# Mutational analysis of a nanobody designed against a Kurthia acetyltransferase

The starting design was a 115-residue nanobody (VHH), modelled with its CDR2 and neighboring framework against an acetyltransferase family protein from Kurthia. All structures and effects on binding were computed by a predictive model rather than measured.

Target sequence: MIRLFQEKDRQSLQQLFLEVRTKHFFWEDGASFELQDFDLQTQDEIILVAEDEKGILQGFLAIYEPDQFIHHLFIANDAQGKGIGKQLIDEAVKRFGTPLTLKCVSKNTAALQFYLKNNFYTVEEVDANPPYHLMRLE

Starting nanobody: QVQLQESGGGLVQAGGSLRLSCAVSGITDIFRTRYWYRQAPGKQRELVAIITSRGTAFYADSAKGRFTISRDNTKNTVYLQMDNLKPEDTAVYYCNARRKKQQYWGQGTQVTVSS

This is the structural model for those sequences.
């Protein structure tokens, strides 16, 4: 179910990262999203992937391990509501320990509720562009 | 200049063991995450193991329980202990280091596991 990223996953995750952002990130200009954004934005990070029993990728978590910082947590549009996000977080806790931190855009209220339900709490609300919550799991 | 040199490859019978080494020179921030990859003929290069800056190890499914990655920072060297080797482990093994948005690769060391 959850495993380390391999190069065979790259094209599928590039597409997943593009499609999820395009559908859900209304606070950004979707016309600027590109497939290689995945590569550029995960360059120094350890990536966990979720796959189903047929080998179809359902999501990924990218962590910058030196800071215990989850940079990305993305679930495929057709895999949402199946607990994949929780499974990825649980595996990250198992492998990397706590604390884990992340930034969640304030306008992304669905993600905020998801993180709160999974025992993250807001450390600080940062007035940036866009505004975000710095969140921590102990 | 950054250089990575793998050693320890060779021919071994199935069930045997090998220890690979990767010596790194020309780099002063020796603590960054290190990787072992392998590439069998006609296949994509695949990740085998990671050792983090803090010394925590992670393994691909194919390596779990059989391979152990470790590091000796005093020698700026990373190791891959490979036990219970199988013919499907036959590949060129590469170590990899990443620094300042660049990746550095060694020339590789051949591991051949006979049945």
């Amino acid at each position: 179910m959850i495993r380390l990223f391999q190069e065979k996953d790259r094209q599928s995750l590039q597409q997943l990262f593009l499609e999820v952002r395009t559908k859900h990130f209304f606070w950004e200009d979707g016309a600027s999203f590109e497939l290689q954004d995945f590569d550029l934005q995960t360059q120094d990070e350890i990536i966990l992937v979720a796959e189903d029993e047929k080998g179809i990728l359902q999501g990924f978590l990218a962590i910058y391990e030196p800071d215990q910082f989850i940079h990305h947590l993305f679930i495929a549009n057709d895999a949402q509501g199946k607990g994949i996000g929780k499974q990825l977080i649980d595996e990250a806790v198992k492998r990397f320990g706590t604390p884990l931190t992340l930034k969640c855009v304030s306008k992304n209220t669905a993600a905020l509720q998801f993180y709160l339900k999974n025992n993250f709490y807001t450390v600080e609300e940062v007035d940036a562009n866009p505004p975000y919550h710095l969140m921590r799991l102990e | 200049q950054v250089q990575l040199q793998e050693s320890g490859g060779g021919l071994v019978q199935a069930g045997g063991s090998l220890r690979l080494s990767c010596a790194v020179s020309g780099i002063t921030d020796i603590f960054r995450t290190r990787y072992w990859y392998r590439q069998a003929p006609g296949k994509q290069r695949e990740l085998v193991a990671i050792i983090t800056s803090r010394g925590t190890a992670f393994y691909a499914d194919s390596a779990k329980g059989r391979f152990t990655i470790s590091r000796d920072n005093t020698k700026n060297t990373v190791y891959l202990q490979m036990d219970n080797l199988k013919p499907e482990d036959t590949a060129v093994y590469y170590c990899n280091a990443r620094r300042k948005k660049q990746q550095y690769w060694g020339q590789g060391t051949q591991v051949t596991v006979s049945s």

Residues are numbered sequentially along each chain, not by an antibody scheme. In the binder's CDR2, Ile50 lay against target Leu4 and Ile46, and Phe58 against target Leu4, Arg95 and Phe96. Binder Thr52 rested on target Glu65, with which binder Arg54 formed a salt bridge. In the framework, Leu47 touched target Leu4 and made a backbone hydrogen bond to target Gln6, while Lys64 sat near the like-charged target Arg95. CDR1 Arg32 hydrogen-bonded to target Tyr64, and CDR3 Lys101 leaned on target Gln43.

## Round 1: Thr33Ala and Arg99Val

Thr33Ala in CDR1 and Arg99Val in CDR3 replaced residues with no persistent target contact. The pair was computed to be favorable and entered the parent sequence, the running best on which each round was built. Neither new residue engaged the target, but binder Ser53 gained a backbone hydrogen bond to target Glu65. The benefit was probably indirect and could not be assigned to either mutation.

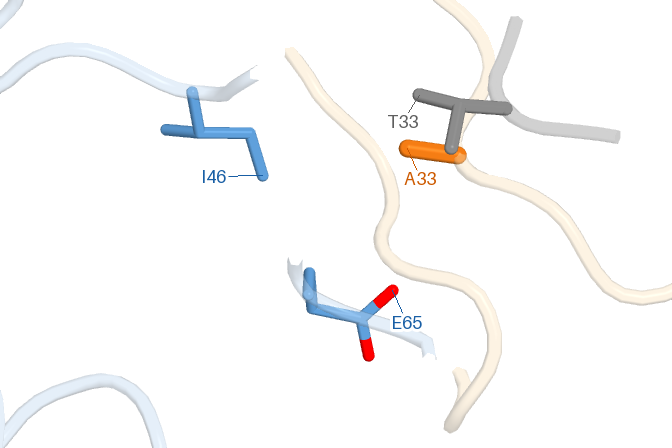
Thr33Ala near target Ile46 and Glu65, with the old side chain in gray, the new one in orange and target residues in blue. Throughout, dashed lines are the polar contacts of just the one model drawn; the text goes by what most predictions agree on, which may be fewer bonds.

## Round 2: Lys101Gly

Lys101Gly removed the side chain of a CDR3 residue that now made a backbone hydrogen bond to target Gln43. A predicted loss followed, and the parent sequence was kept. Gly101 made backbone hydrogen bonds to target Gln43 and Asp44, but binder Arg54 lost its salt bridge to target Glu65 and its bonds to the Glu65 and Pro66 backbone. In this background, the CDR3 contact may have come at the expense of CDR2.

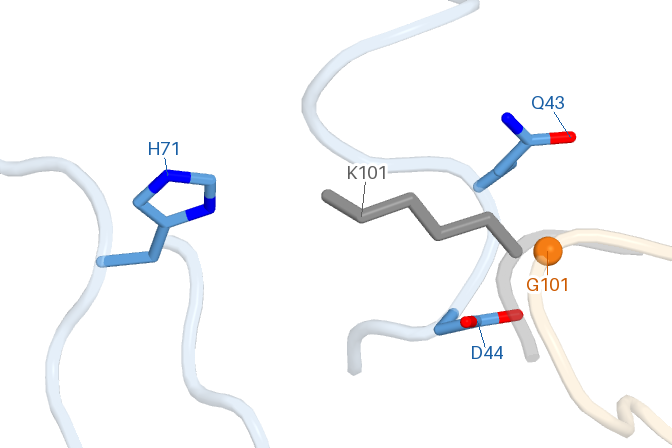
Lys101Gly with target Gln43, Asp44 and His71.

## Round 3: Arg98Asn

Arg98Asn shortened a CDR3 side chain that lay against target Asp44 and hydrogen-bonded to the backbone of target Glu45. Predicted binding was essentially unchanged, and the mutation was not adopted. Asn98 kept the packing without the hydrogen bond, suggesting that this bond contributed little.

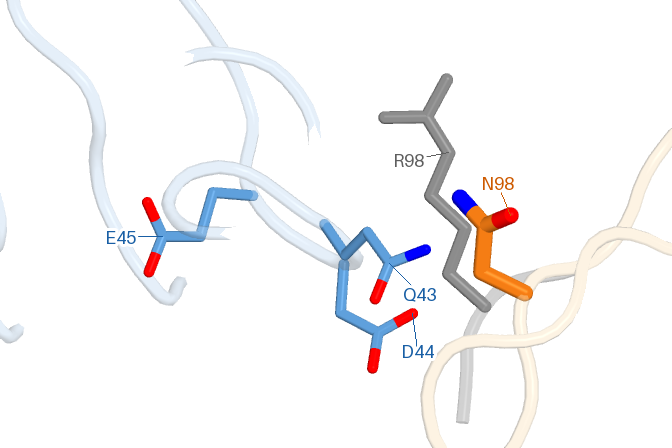
Arg98Asn beside target Gln43, Asp44 and Glu45.

## Round 4: Ser53Lys

Ser53Lys replaced a CDR2 serine that held target Glu65 through both backbone and side-chain hydrogen bonds. It was computed to be strongly unfavorable and was discarded. The nanobody could no longer be placed reliably. Although a positive charge might seem to suit glutamate, the long lysine probably could not reproduce the close fit of a small hydroxyl group.

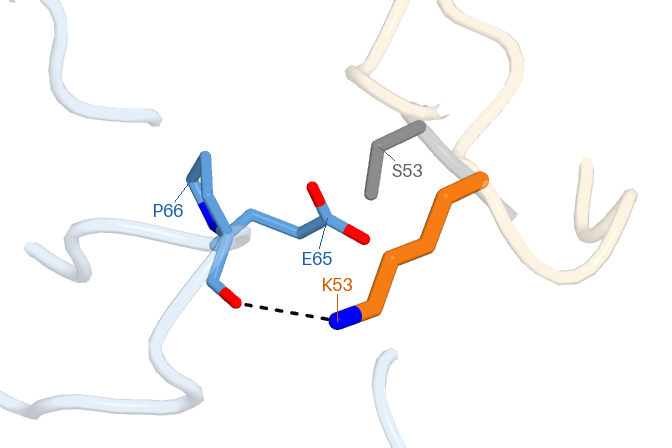
Ser53Lys with target Glu65 and Pro66.

## Round 5: Thr52His and Gln102Thr

Thr52His altered the CDR2 residue resting on target Glu65, and Gln102Thr a CDR3 residue that only grazed target Gln43. The result was a large predicted loss, and neither was retained. No dependable binding mode emerged. Crowding by the histidine ring was a plausible cause, although this round did not separate the mutations.

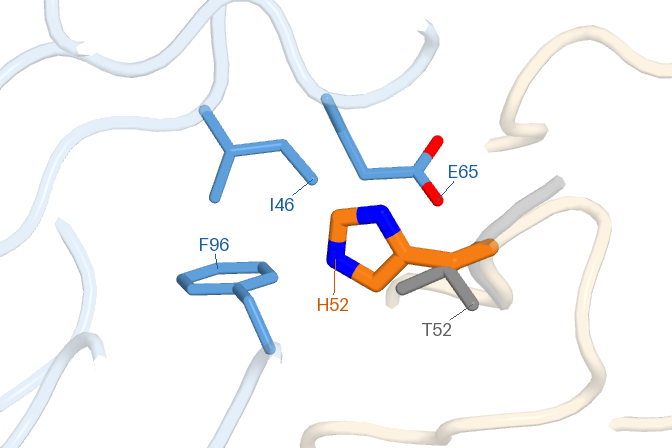
Thr52His laid onto the earlier design's pose, with target Ile46, Glu65 and Phe96.

## Round 6: Arg54Glu

Arg54Glu reversed the charge of the CDR2 residue that paired with target Glu65 and hydrogen-bonded to the backbone of target Glu65 and Pro66. The predicted loss was large, so arginine stayed. The variant's placement was uncertain. Glutamate would be expected to repel target Glu65, and its side chain cannot donate hydrogen bonds to backbone carbonyls.

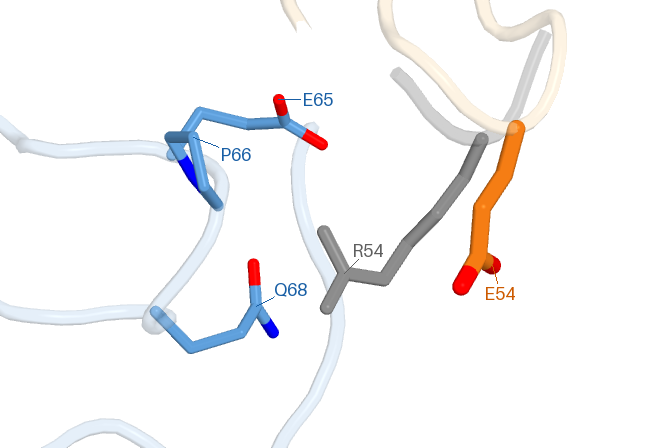
Arg54Glu superimposed on the earlier design's pose, with target Glu65, Pro66 and Gln68.

## Round 7: Arg54Leu and Thr56Tyr

Arg54Leu made the same position hydrophobic, while Thr56Tyr enlarged a CDR2 residue in marginal contact with target Arg95. This combination was computed to be highly unfavorable and was dropped. The complex was too uncertain for contacts to be read. Leucine, like glutamate, lacks arginine's positive charge and side-chain donors, which could explain the result, though the tyrosine may have contributed.

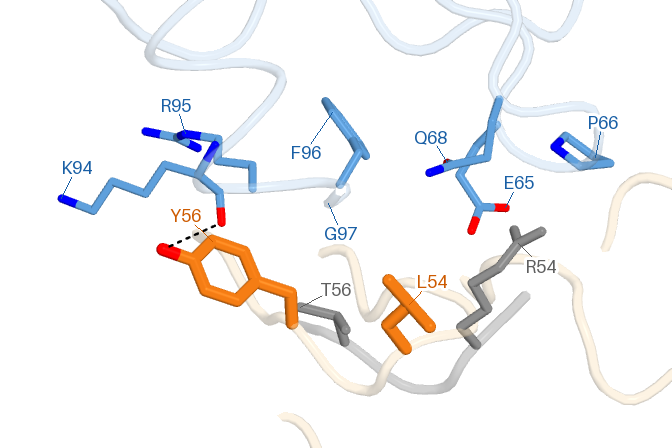
Arg54Leu and Thr56Tyr with target Glu65, Pro66, Gln68 and Lys94 through Gly97.

## Round 8: Thr56Arg

Thr56Arg placed a long, cationic side chain where the binder's threonine had just reached target Arg95. It gave a predicted gain and joined the parent sequence. Arg56 hydrogen-bonded to the backbone of target Lys94 and Arg95. These lie at the end of a helix, where exposed carbonyls probably suited the guanidinium group despite the positive side chains nearby.

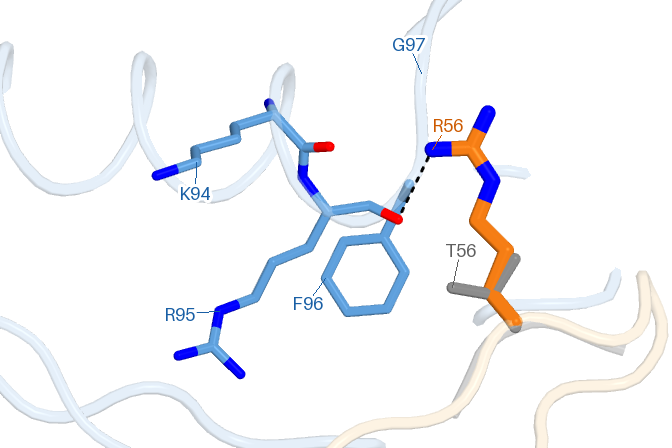
Thr56Arg with target Lys94, Arg95, Phe96 and Gly97.

## Round 9: Thr52Tyr and Arg98Lys

Thr52Tyr changed the binder residue lying on target Glu65, and Arg98Lys the one contacting target Asp44 and Glu45. Together they produced a large predicted loss and were rejected. The model found no convincing arrangement of the two proteins. Because position 98 had tolerated asparagine, suspicion fell mainly on the bulky ring at position 52.

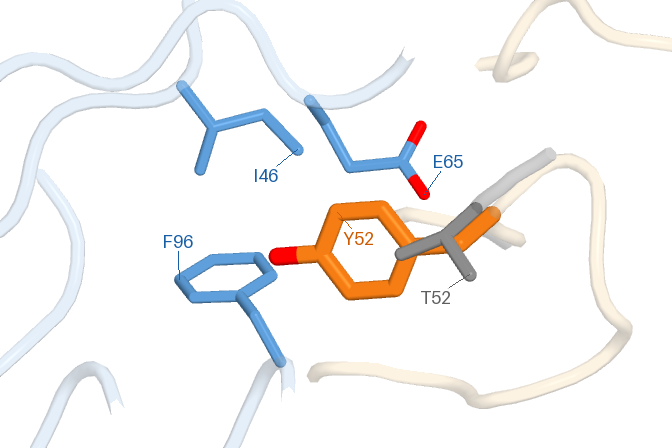
Thr52Tyr laid onto the earlier design's pose, with target Ile46, Glu65 and Phe96.

## Round 10: Phe58Leu

Phe58Leu replaced a CDR2 ring that at this stage touched target Arg95 and Phe96. The mutation was computed to be favorable and was carried forward. Leu58 kept those contacts and also reached target Leu4 and Ile46, suggesting that a branched side chain fitted this hydrophobic patch better.

Elsewhere, binder Arg54 gained a backbone hydrogen bond to target Glu65. There were apparent costs too: binder Lys64 again approached target Arg95, binder Arg56 lost its bond to that residue's backbone, and binder Arg98 released target Asp44 and Glu45.

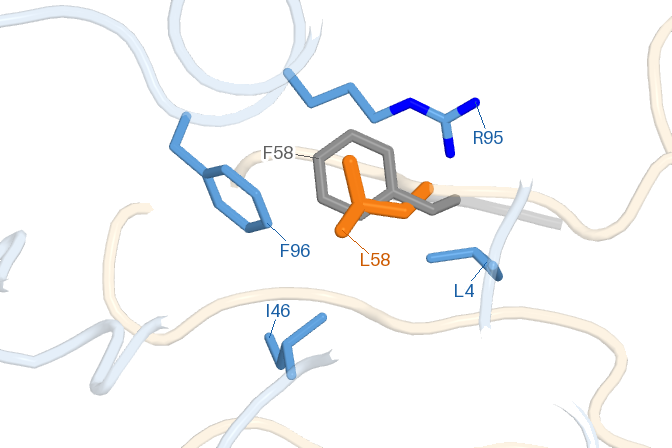
Phe58Leu among target Leu4, Ile46, Arg95 and Phe96.

## Round 11: Lys101Gly and Gln102Thr

Lys101Gly and Gln102Thr were combined in CDR3, where the lysine leaned on target Gln43 and the glutamine had no lasting contact. The computed effect was neutral, leaving the parent sequence in place. Gly101 made a backbone hydrogen bond to target Asp44, which Thr102 brushed. These contacts may simply have offset the lost packing.

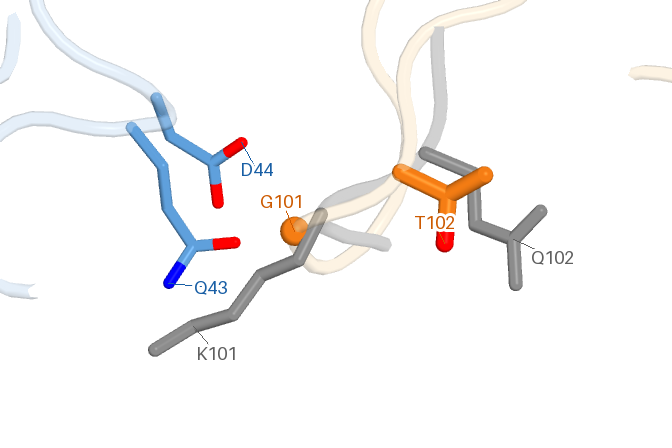
Lys101Gly and Gln102Thr near target Gln43 and Asp44.

## Round 12: Lys101Gly

Lys101Gly was next made alone, removing the binder side chain that touched target Gln43. Neither a gain nor a loss was predicted, and lysine was kept. Gly101 again bonded through the backbone to target Asp44. Unlike in round 2, binder Arg54 lost no contacts, so the earlier penalty appeared to depend on the surrounding sequence.

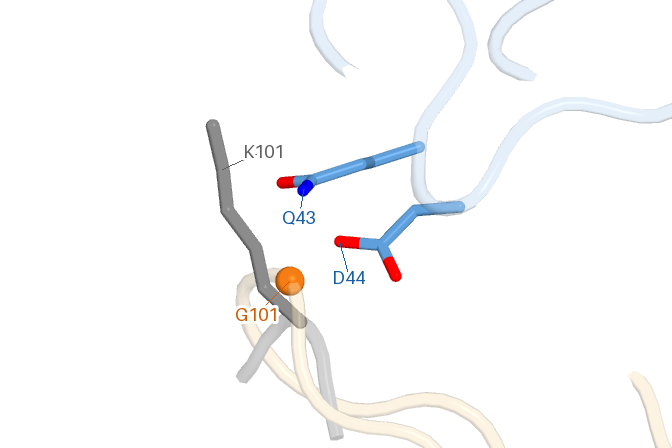
Lys101Gly beside target Gln43 and Asp44.

## Round 13: Gln102Thr

Gln102Thr by itself changed a CDR3 residue with no stable target contact. It was computed to be neutral and was not kept. Thr102 also stayed clear of the target, although binder Arg32 gained a salt bridge to target Asp44 and binder Thr52 touched target Phe96. This tolerance pointed to Thr52His as the likelier cause of the loss in round 5.

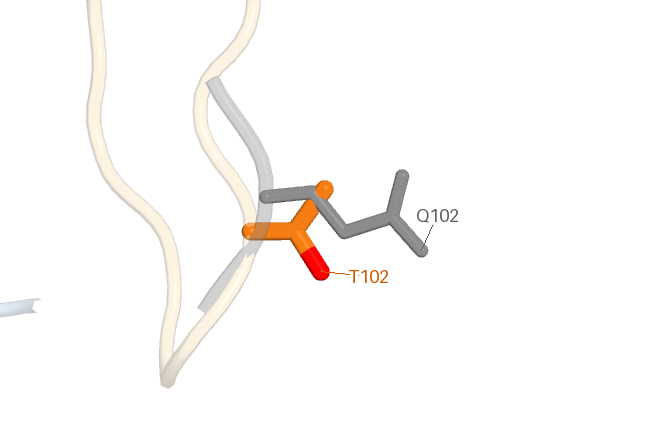
Gln102Thr, with no target residue close enough to be drawn.

## Round 14: Arg34Met and Lys101Gly

Arg34Met, at a CDR1 position that did not consistently reach the target, was paired with Lys101Gly at the contact with target Gln43. The prediction remained about level, and the parent sequence stood. Met34 remained unengaged, Gly101 made its backbone bond to target Asp44, and binder Arg54 added packing against target Glu65. The charge at position 34 thus seemed dispensable.

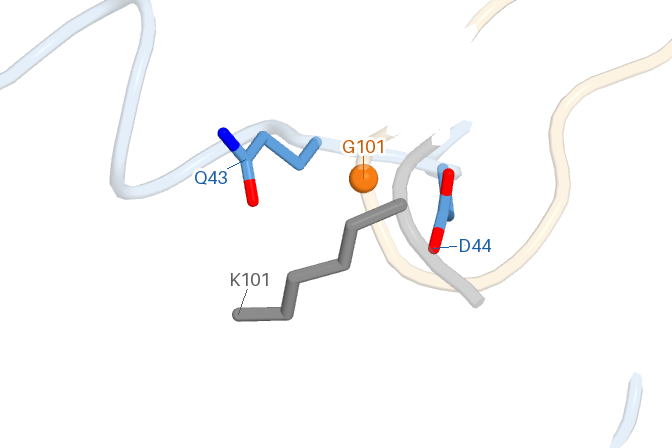
Lys101Gly with target Gln43 and Asp44.

## Round 15: Ile50Val and Thr52Arg

Ile50Val trimmed the CDR2 side chain lying on target Leu4 and Ile46, and Thr52Arg lengthened the one against target Glu65. A large loss was predicted, and both were set aside. No reliable docking geometry remained. Arginine may have been too large for position 52, as histidine and tyrosine seemed to be, but poorer packing by valine could not be excluded.

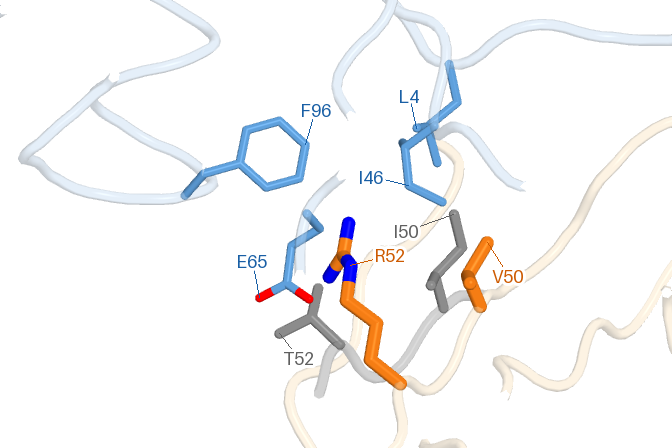
Thr52Arg and Ile50Val with target Leu4, Ile46, Glu65 and Phe96.

## Round 16: Lys101Tyr

Lys101Tyr put an aromatic ring at the CDR3 contact with target Gln43. Computed binding hardly moved, and the mutation was not taken up. Tyr101 lay against target Gln43 and Asp44 and made a backbone hydrogen bond to the latter, while binder Arg54 lost its backbone bond to target Glu65. The changes may have cancelled.

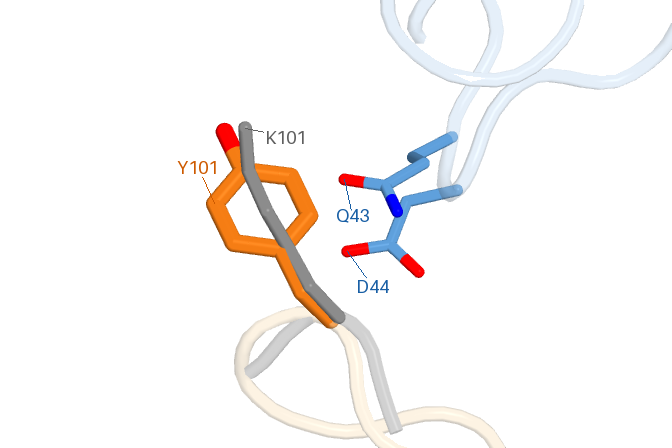
Lys101Tyr beside target Gln43 and Asp44.

## Round 17: Tyr59Leu

Tyr59Leu replaced a CDR2 residue in glancing contact with target Leu4 and Arg95. It made no appreciable predicted difference, so tyrosine remained. Leu59 grazed only target Leu4, and binder Arg54 lost its backbone bond to target Glu65. Position 59 appeared to be peripheral.

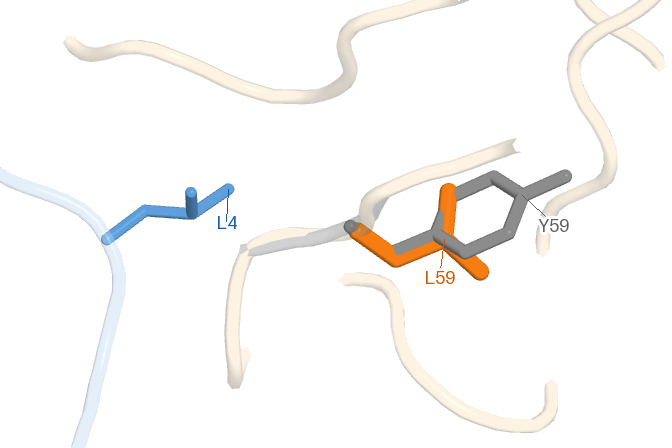
Tyr59Leu near target Leu4.

## The resulting design and the target's preferences

The best design was the parent sequence established in round 10, carrying Thr33Ala, Thr56Arg, Phe58Leu and Arg99Val. It showed a large predicted gain over the start, and its interface was modelled with confidence.

Final nanobody: QVQLQESGGGLVQAGGSLRLSCAVSGITDIFRARYWYRQAPGKQRELVAIITSRGRALYADSAKGRFTISRDNTKNTVYLQMDNLKPEDTAVYYCNARVKKQQYWGQGTQVTVSS

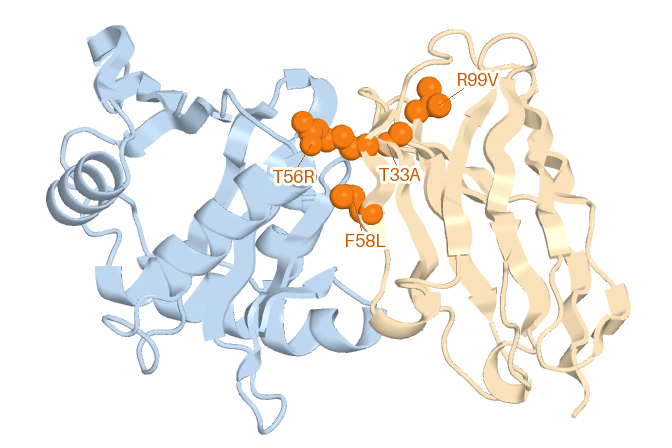
The final complex, with the target in pale blue, the binder in pale orange and side chains that differ from the start as orange spheres.

The predictions favored an interface carried by CDR2. Aliphatic side chains suited the target patch formed by Leu4, Ile46, Arg95 and Phe96: binder Leu58 was preferred to phenylalanine and was accompanied by Ile50 and framework Leu47, neither of which was tested alone. At the edge of the patch, a long hydrogen-bond donor was favored at binder position 56, where arginine finally packed against target Phe96 and bonded to its backbone.

Around target Glu65, the predictions favored small polar residues, binder Thr52 and Ser53, followed by Arg54. In the final model this arginine hydrogen-bonded to target Glu65 and Pro66 and lay against target Gln68 without the original salt bridge, so its value probably went beyond charge. Binder Ala33 and Val99 helped as a pair without steady contact, whereas mutations at positions 34, 59, 98, 101 and 102 brought no predicted gain. The changes to avoid were bulky side chains at binder positions 52 or 53 and replacement of Arg54, one of which was present in every large predicted loss.